# Mutating a minibinder against a Ramlibacter carboxypeptidase regulatory-like domain-containing protein

Target: MMKQYLILAVLCQAAALACAQSAPAARGDASAAKFVCGGVGQDEQEKFKHDAASHNALVTFATPGGAYVAGVDVKVSDSGGKLLTQGRCEGPLMLLDVPGSGRFRIDAAYGGQQQGKDVQLGGSTPARISFVWNAR

Starting binder: DDDDLSAILKSAKLDGDTINLTLKVDDDEVAVTATKKKDSYKGWGIFKYRGLNLAFLVDVKKDGDEVVAYVYLNRKNGPKLFAKAKAKLQ

Co-folded model of the target and the binder:
């Protein structure tokens, strides 16, 4: 099948969303996990924060001082270690939905540094999860 | 707060209700489209700064044939003024 030559069109590293706007959610099998990223501008941030109530999690990527970070590579796995979805989050905010309820692992990578968090998702209250990176 | 932060407005071109900007932040140069909103033009971008892709907000004020771009670091606890940059409007 097609390889990731769409990834090579990442000439949009500076204009990230223009090239990544058509990147499909990592859904192509029986897995039901999916996410959407955004929130670079204020209007979209407000929408994501409002929409969090209708999703399993709102994930934020930031520095310790609170500056929003974009371009984080994300993997979401179930409790057995099965990869459910993955992709590059082109904005600092991520709305995540998972199949059912239970424990999931979210791995976030930026600049060769990976962090992971085990989280309970799928309950009645959306989870709010933050990943924090220091500036070089 | 960060004394080594800077922004340079390389160009600014008015096109209807937008100003197309080329901004340099640190070593990164990015095009930003700012759209008229009341008494200014507002835009945003992602600029690589000190190894991280950071979100910035841009507020542009037009004064005759010059523009001043106010560049804010977009933060969880609210925007913080990062830099001001001026250029001649084209």
């Amino acid at each position: 099948m097609m390889k990731q030559y769409l990834i090579l069109a990442v000439l949009c590293q500076a204009a990230a969303l223009a090239c990544a706007q058509s990147a499909p959610a990592a859904r192509g099998d029986a897995s039901a996990a999916k996410f959407v990223c955004g929130g670079v501008g204020q209007d979209e941030q407000e929408k994501f924060k409002h929409d969090a109530a209708s999703h399993n999690a709102l994930v934020t990527f930031a520095t310790p001082g609170g500056a929003y970070v974009a371009g984080v590579d994300v993997k979401v796995s179930d409790s057995g270690g099965k990869l459910l979805t993955q992709g590059r989050c082109e904005g600092p905010l991520m709305l995540l939905d998972v199949p059912g309820s239970g424990r999931f692992r979210i791995d976030a990578a930026y600049g060769g540094q990976q962090q992971g968090k085990d989280v309970q998702l799928g309950g009645s209250t959306p989870a709010r999860i933050s990943f924090v990176w220091n500036a070089r | 707060d960060d004394d080594d932060l800077s922004a340079i407005l390389k160009s600014a071109k008015l096109d209807g209700d937008t100003i197309n900007l080329t901004l340099k932040v640190d070593d990164d140069e990015v095009a930003v489209t700012a759209t008229k909103k009341k008494d200014s033009y507002k835009g945003w971008g992602i600029f690589k700064y000190r190894g991280l892709n950071l979100a910035f907000l841009v507020d542009v004020k037009k004064d005759g044939d010059e523009v001043v771009a106010y560049v804010y670091l977009n933060r969880k606890n609210g925007p913080k003024l990062f830099a001001k940059a001026k250029a001649k409007l084209q």

All structures and binding outcomes here were predicted by computation, and none was measured in an experiment.

## W44H+K76P

Predicted binding was much weaker than for the starting binder. H44 kept tryptophan's contacts with target V40 and G41. In a binder loop, P76 lost contact with target T60 and the backbone hydrogen bond to G66, a bond that proline cannot donate.

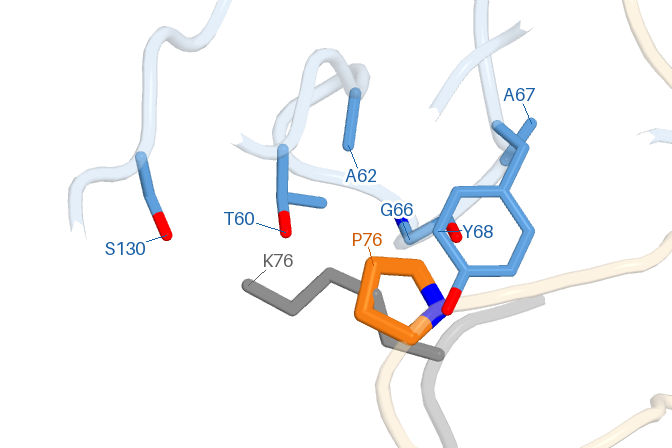
K76P near target T60, A62, G66 and Y68, with the old side chain gray, the new one orange and target residues blue. Each close-up shows one of several predicted models, with close polar atoms joined by dashes; the description keeps to bonds found in a majority of the models.

## N53S+R75H

This pair brought a large predicted loss. On binder strand 5, S53 kept its backbone bonds but no longer rested against target A70 and Y110. New hydrogen bonds, from S53 to target Y110 and H75 to target G65, apparently did not compensate.

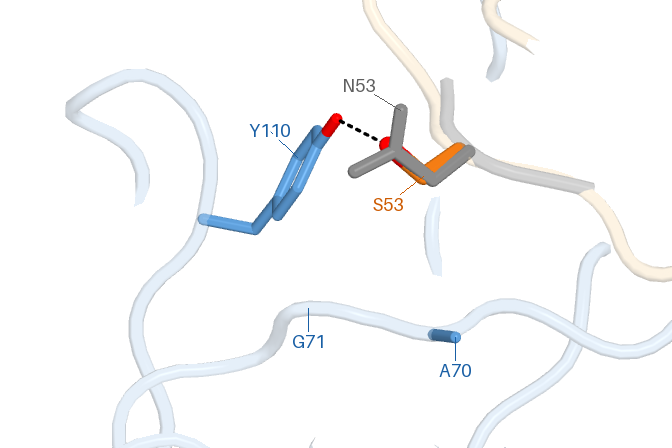
N53S beside target A70, G71 and Y110.

## V30M+L54D

Predicted binding fell sharply, and the variant could not be placed reliably on the target. Binder V30 had made no steady contact, while L54 had grazed target T63, A67, Y68 and V69. Aspartate may be costly beside that largely nonpolar patch.

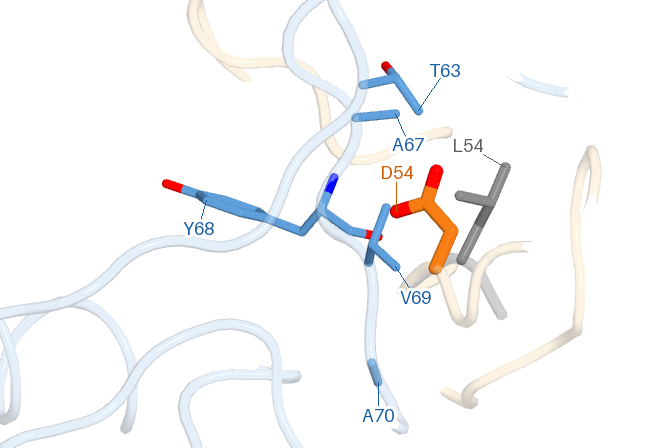
L54D near target T63, A67, Y68 and V69, with the variant laid onto the earlier design's pose.

## L52E+R75Q

The result was a large predicted loss. Binder E52 traded leucine's nonpolar contacts with target Y110 and A135 for a hydrogen bond to Y110, plausibly a poor exchange. Q75 lost touch with target G66, and binder G51 lost its bond to Y110.

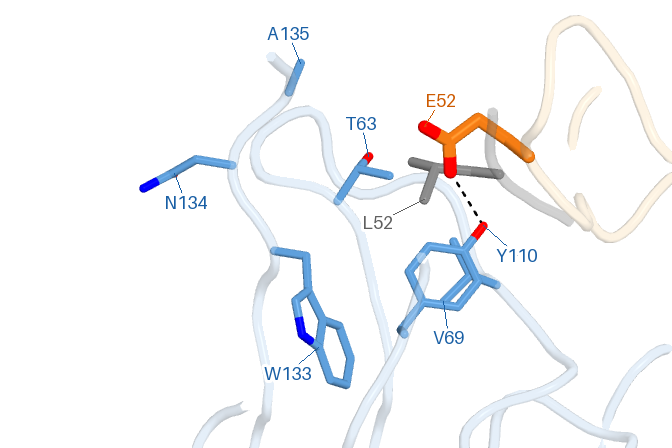
L52E among target V69, Y110, W133 and A135.

## L52F+L54R

Predicted binding was far weaker, although binder F52 reached further, adding target V69 and W133. R54 only brushed the target and brought a charge near A67 and Y68, which may have outweighed any benefit from the ring.

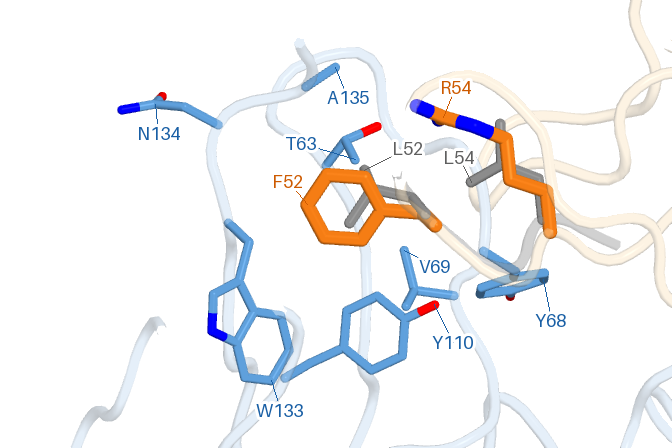
L52F+L54R near target T63, Y68, V69, Y110 and W133.

## N53H+L57R

These mutations greatly weakened predicted binding. Like serine, binder H53 hydrogen-bonded to target Y110 but gave up packing against it and A70. Further along strand 5, R57 replaced leucine's contacts with target G41 and Q42 by a hydrogen bond to Q42. Lost packing could explain the result at either position.

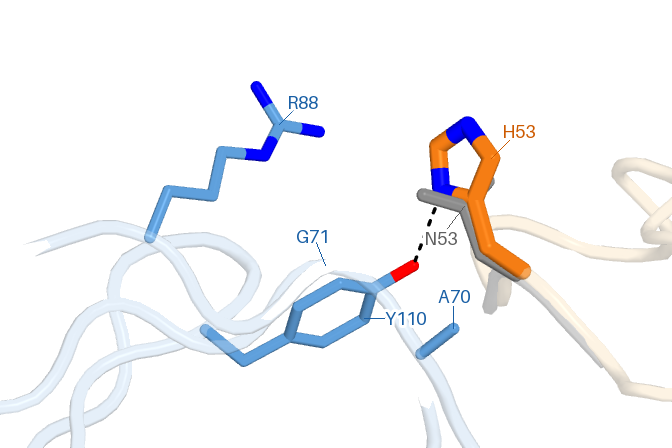
N53H near target A70, R88 and Y110.

## N74A+R75T

Predicted binding was about unchanged, and the starting binder remained the best design so far. A74 lost the hydrogen bond to target V40 and the packing against Y68, but kept its backbone bond to Y68. T75 still lay against target G66 and A67. This binder loop may depend more on its backbone than on these side chains.

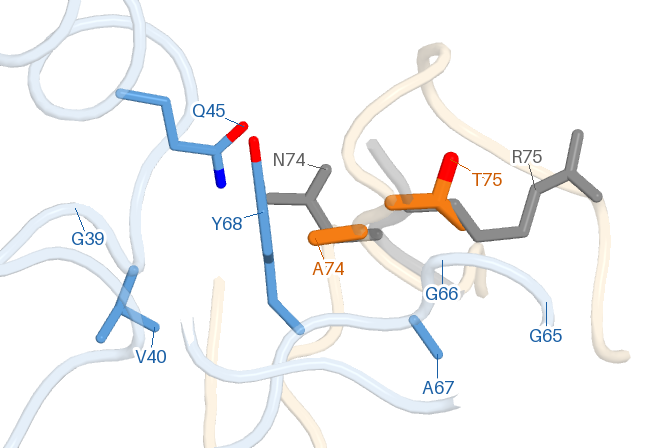
N74A+R75T near target V40, G66, A67 and Y68.

## I46W+L52Y

A predicted loss followed, despite a broader interface. On binder strand 4, W46 added target V69 and P92, while Y52 added V69, W133 and a hydrogen bond to Q113. Binder G51 lost its bond to target Y110, perhaps because the bulky rings shifted the fit.

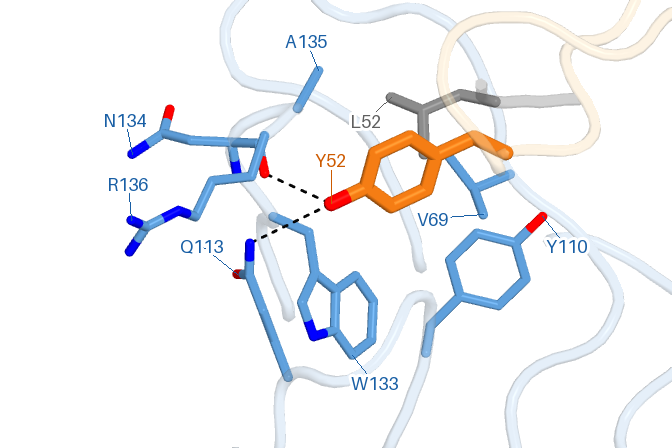
L52Y among target V69, Y110, Q113 and W133.

## L52R+L54D

Predicted binding was much weaker, with no dependable model of the complex. Both strand 5 leucines became charged, probably a poor match for the surface around target V69 and Y110.

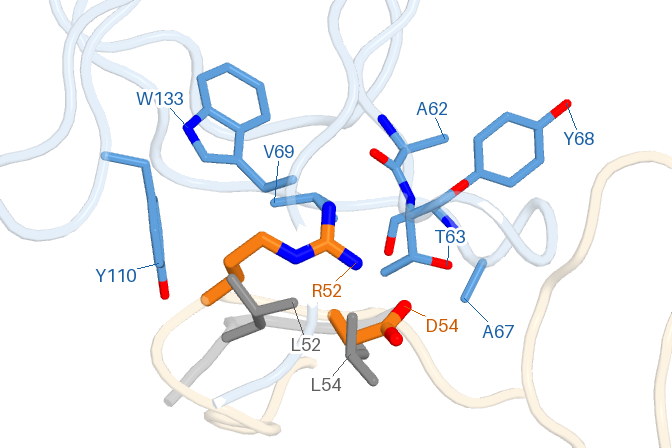
L52R+L54D near target A67, V69, Y110 and W133, with the variant laid onto the earlier design's pose.

## K48E+A55R

This variant suffered a large predicted loss, and its placement was uncertain. Binder K48 had no lasting target contact. A55 had sat against target V40 while bonding to the Y68 backbone, where arginine may be too long to fit.

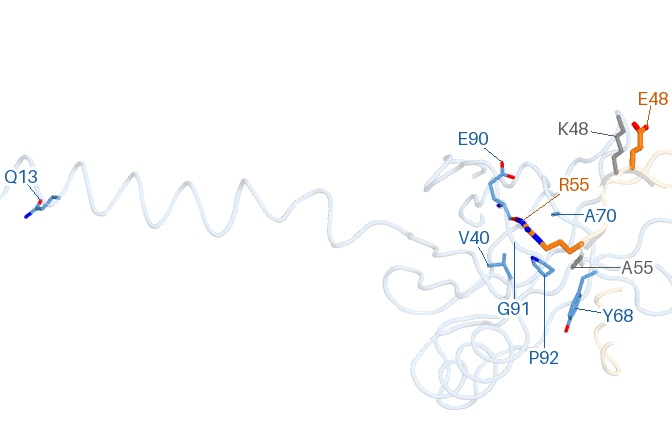
K48E+A55R near target V40, Y68, E90 and P92.

## A55N+K76V

Predicted binding was much stronger, making this the best design so far, and both mutations were carried forward. Binder N55 still touched target V40 but lost the backbone bond to Y68. V76 lost target T60 and A62 yet, unlike proline, kept the G66 bond. Its compact, nonpolar side chain may suit Y68.

Elsewhere, binder L52 and L54 gained contact with target W133 and A67, respectively, while I46 lost V40 and A70. Neither mutation was tested alone.

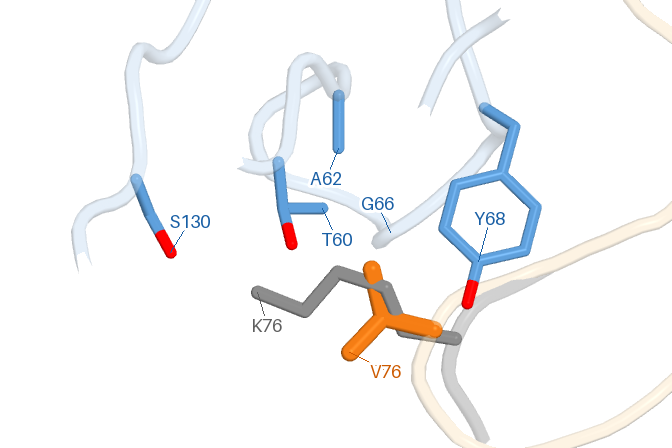
K76V near target T60, A62, G66 and Y68.

## D1E+L54K

Against the new best design, predicted binding dropped steeply. Binder position 1 made no steady contact either way, whereas K54 loosened leucine's contact with target A67. Binder R50 and G51 also lost their bonds to target R136 and Y110. Charge at position 54 again seemed unwelcome.

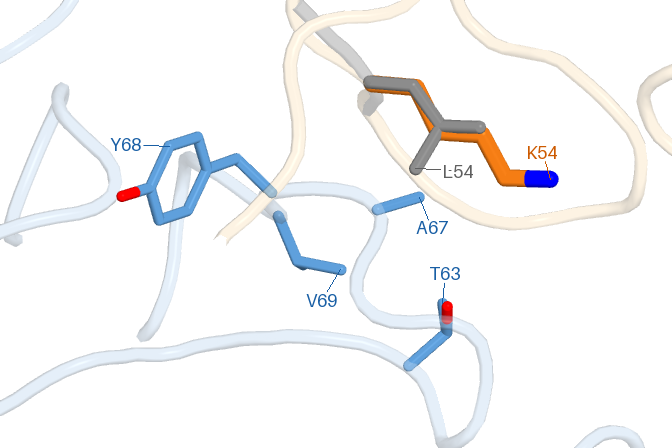
L54K beside target T63, A67, Y68 and V69.

## R50Q+R75S

A large predicted loss came with these shorter loop residues. Binder Q50 kept the backbone bond to target R136 but stopped packing against it and A135, and S75 lost target A67. The arginines' long carbon chains may have supplied useful contact surface.

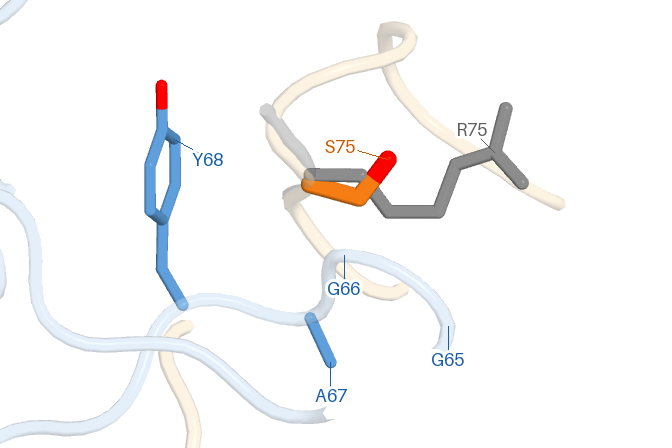
R75S beside target G65, G66, A67 and Y68.

## D2E+L57N

Predicted binding was stronger, and this variant became the best design so far. Binder D2 had made no steady contact, but the longer E2 touched target T63 and A67 and hydrogen-bonded to T63. N57 exchanged contact with target G41 for packing against Q42 and a bond to its backbone. Either could have offset the lost salt bridge between binder K37 and target D43.

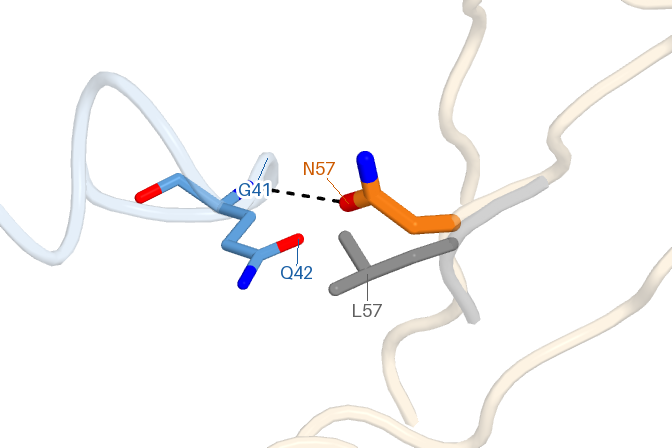
L57N beside target G41 and Q42.

## N55A+R75T

This pair weakened predicted binding. Binder A55 regained the backbone bond to target Y68 but lost asparagine's contacts with V40, Y68 and P92. T75 preserved its contacts, while binder E2 lost target A67. Reduced packing may have mattered, though neither mutation was isolated.

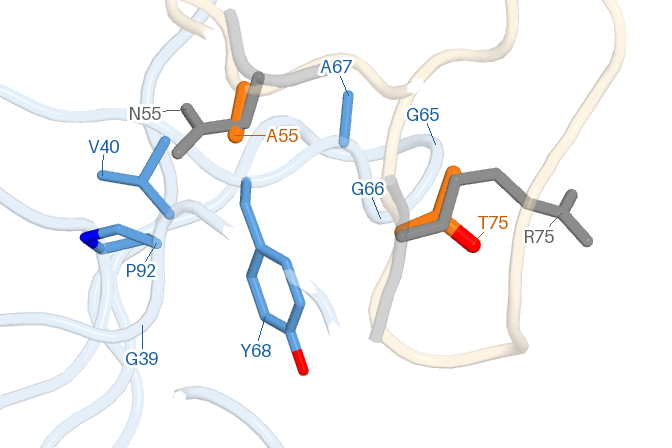
N55A+R75T near target V40, G66, A67, Y68 and P92.

## W44H+N74A

Predicted binding held roughly level, so the variant was not kept. Binder H44 maintained contact with target V40 and G41, and A74 lost V40 and Q45 but retained the Y68 backbone bond. Histidine's tolerance here suggests that proline drove the W44H+K76P loss.

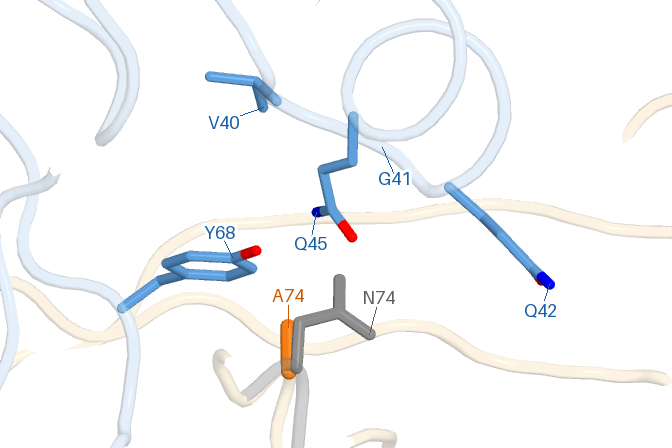
N74A near target V40, Q42, Q45 and Y68.

## D3N+N53R

There was no clear predicted gain or loss, and the best design so far stood. Binder position 3 still had no steady contact. R53 lost asparagine's side-chain hydrogen bonds to target A70 and Y110 but formed a salt bridge with E90. Unlike serine and histidine, it stayed nestled against A70, which may explain why it was tolerated.

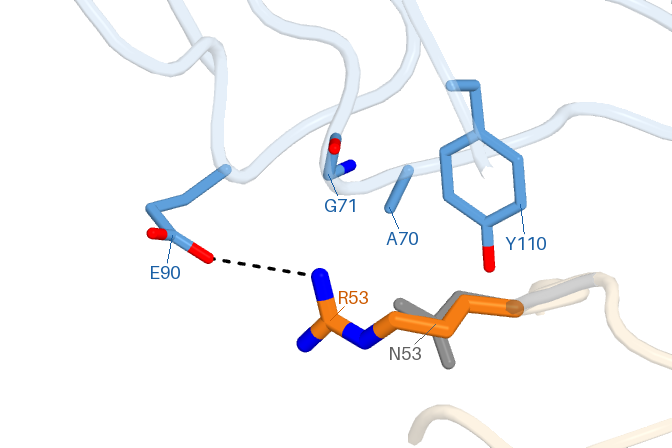
N53R near target A70, E90 and Y110.

## W44M+N55A

This variant gave a predicted gain and was kept. Flexible, nonpolar M44 retained tryptophan's contacts with target V40 and G41. Binder A55 recovered the Y68 backbone bond and, this time, stayed against V40. Binder I46 and L52 regained target A70 and W133, respectively. Since N55A had accompanied a loss with R75T, its effect may depend on the partner mutation.

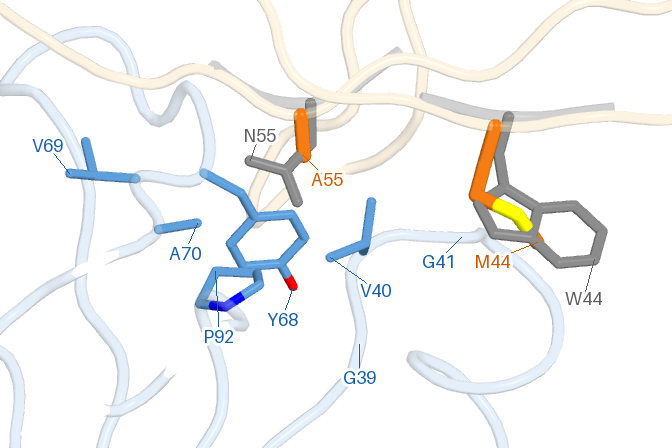
W44M+N55A near target V40, G41, Y68 and P92.

## The final design

The last variant was the best overall, with much stronger predicted binding than the start and a confidently modelled interface. It carried D2E+W44M+L57N+K76V, with position 55 back to alanine.

Final binder: DEDDLSAILKSAKLDGDTINLTLKVDDDEVAVTATKKKDSYKGMGIFKYRGLNLAFNVDVKKDGDEVVAYVYLNRVNGPKLFAKAKAKLQ

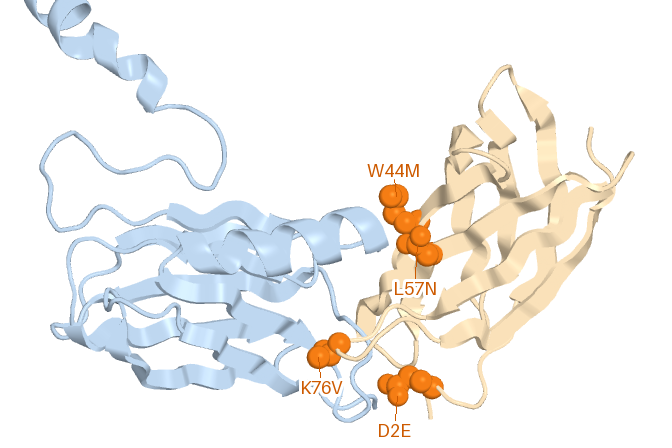
The final complex, with the target pale blue, the binder pale orange and side chains that differ from the start as orange spheres.

## What this target wants from a binder

The predictions favor a binder whose backbone hydrogen-bonds to the target's G66–A70 loop, here through binder positions 53, 55, 74 and 76. Around those bonds, they favor moderately sized nonpolar side chains: M44 and I46 against target V40, L52 against Y110, W133 and A135, L54 against A67, and V76 against Y68. Position 55 appeared to need a small residue, alanine or asparagine.

Polar binder residues fitted where they combined packing with hydrogen bonding: E2 at target T63, N53 at A70 and Y110, and N57 at Q42. Arginine was tolerated at 53 and seemed worth keeping at 50 and 75, while the side chain at 74 looked dispensable.

The predictions argue against charge at binder positions 52 and 54, arginine at 55 or 57, serine or histidine at 53, and proline at 76. Larger rings at 46 and 52 added contacts without a predicted gain. Because mutations always came in pairs, each of these preferences remains an inference.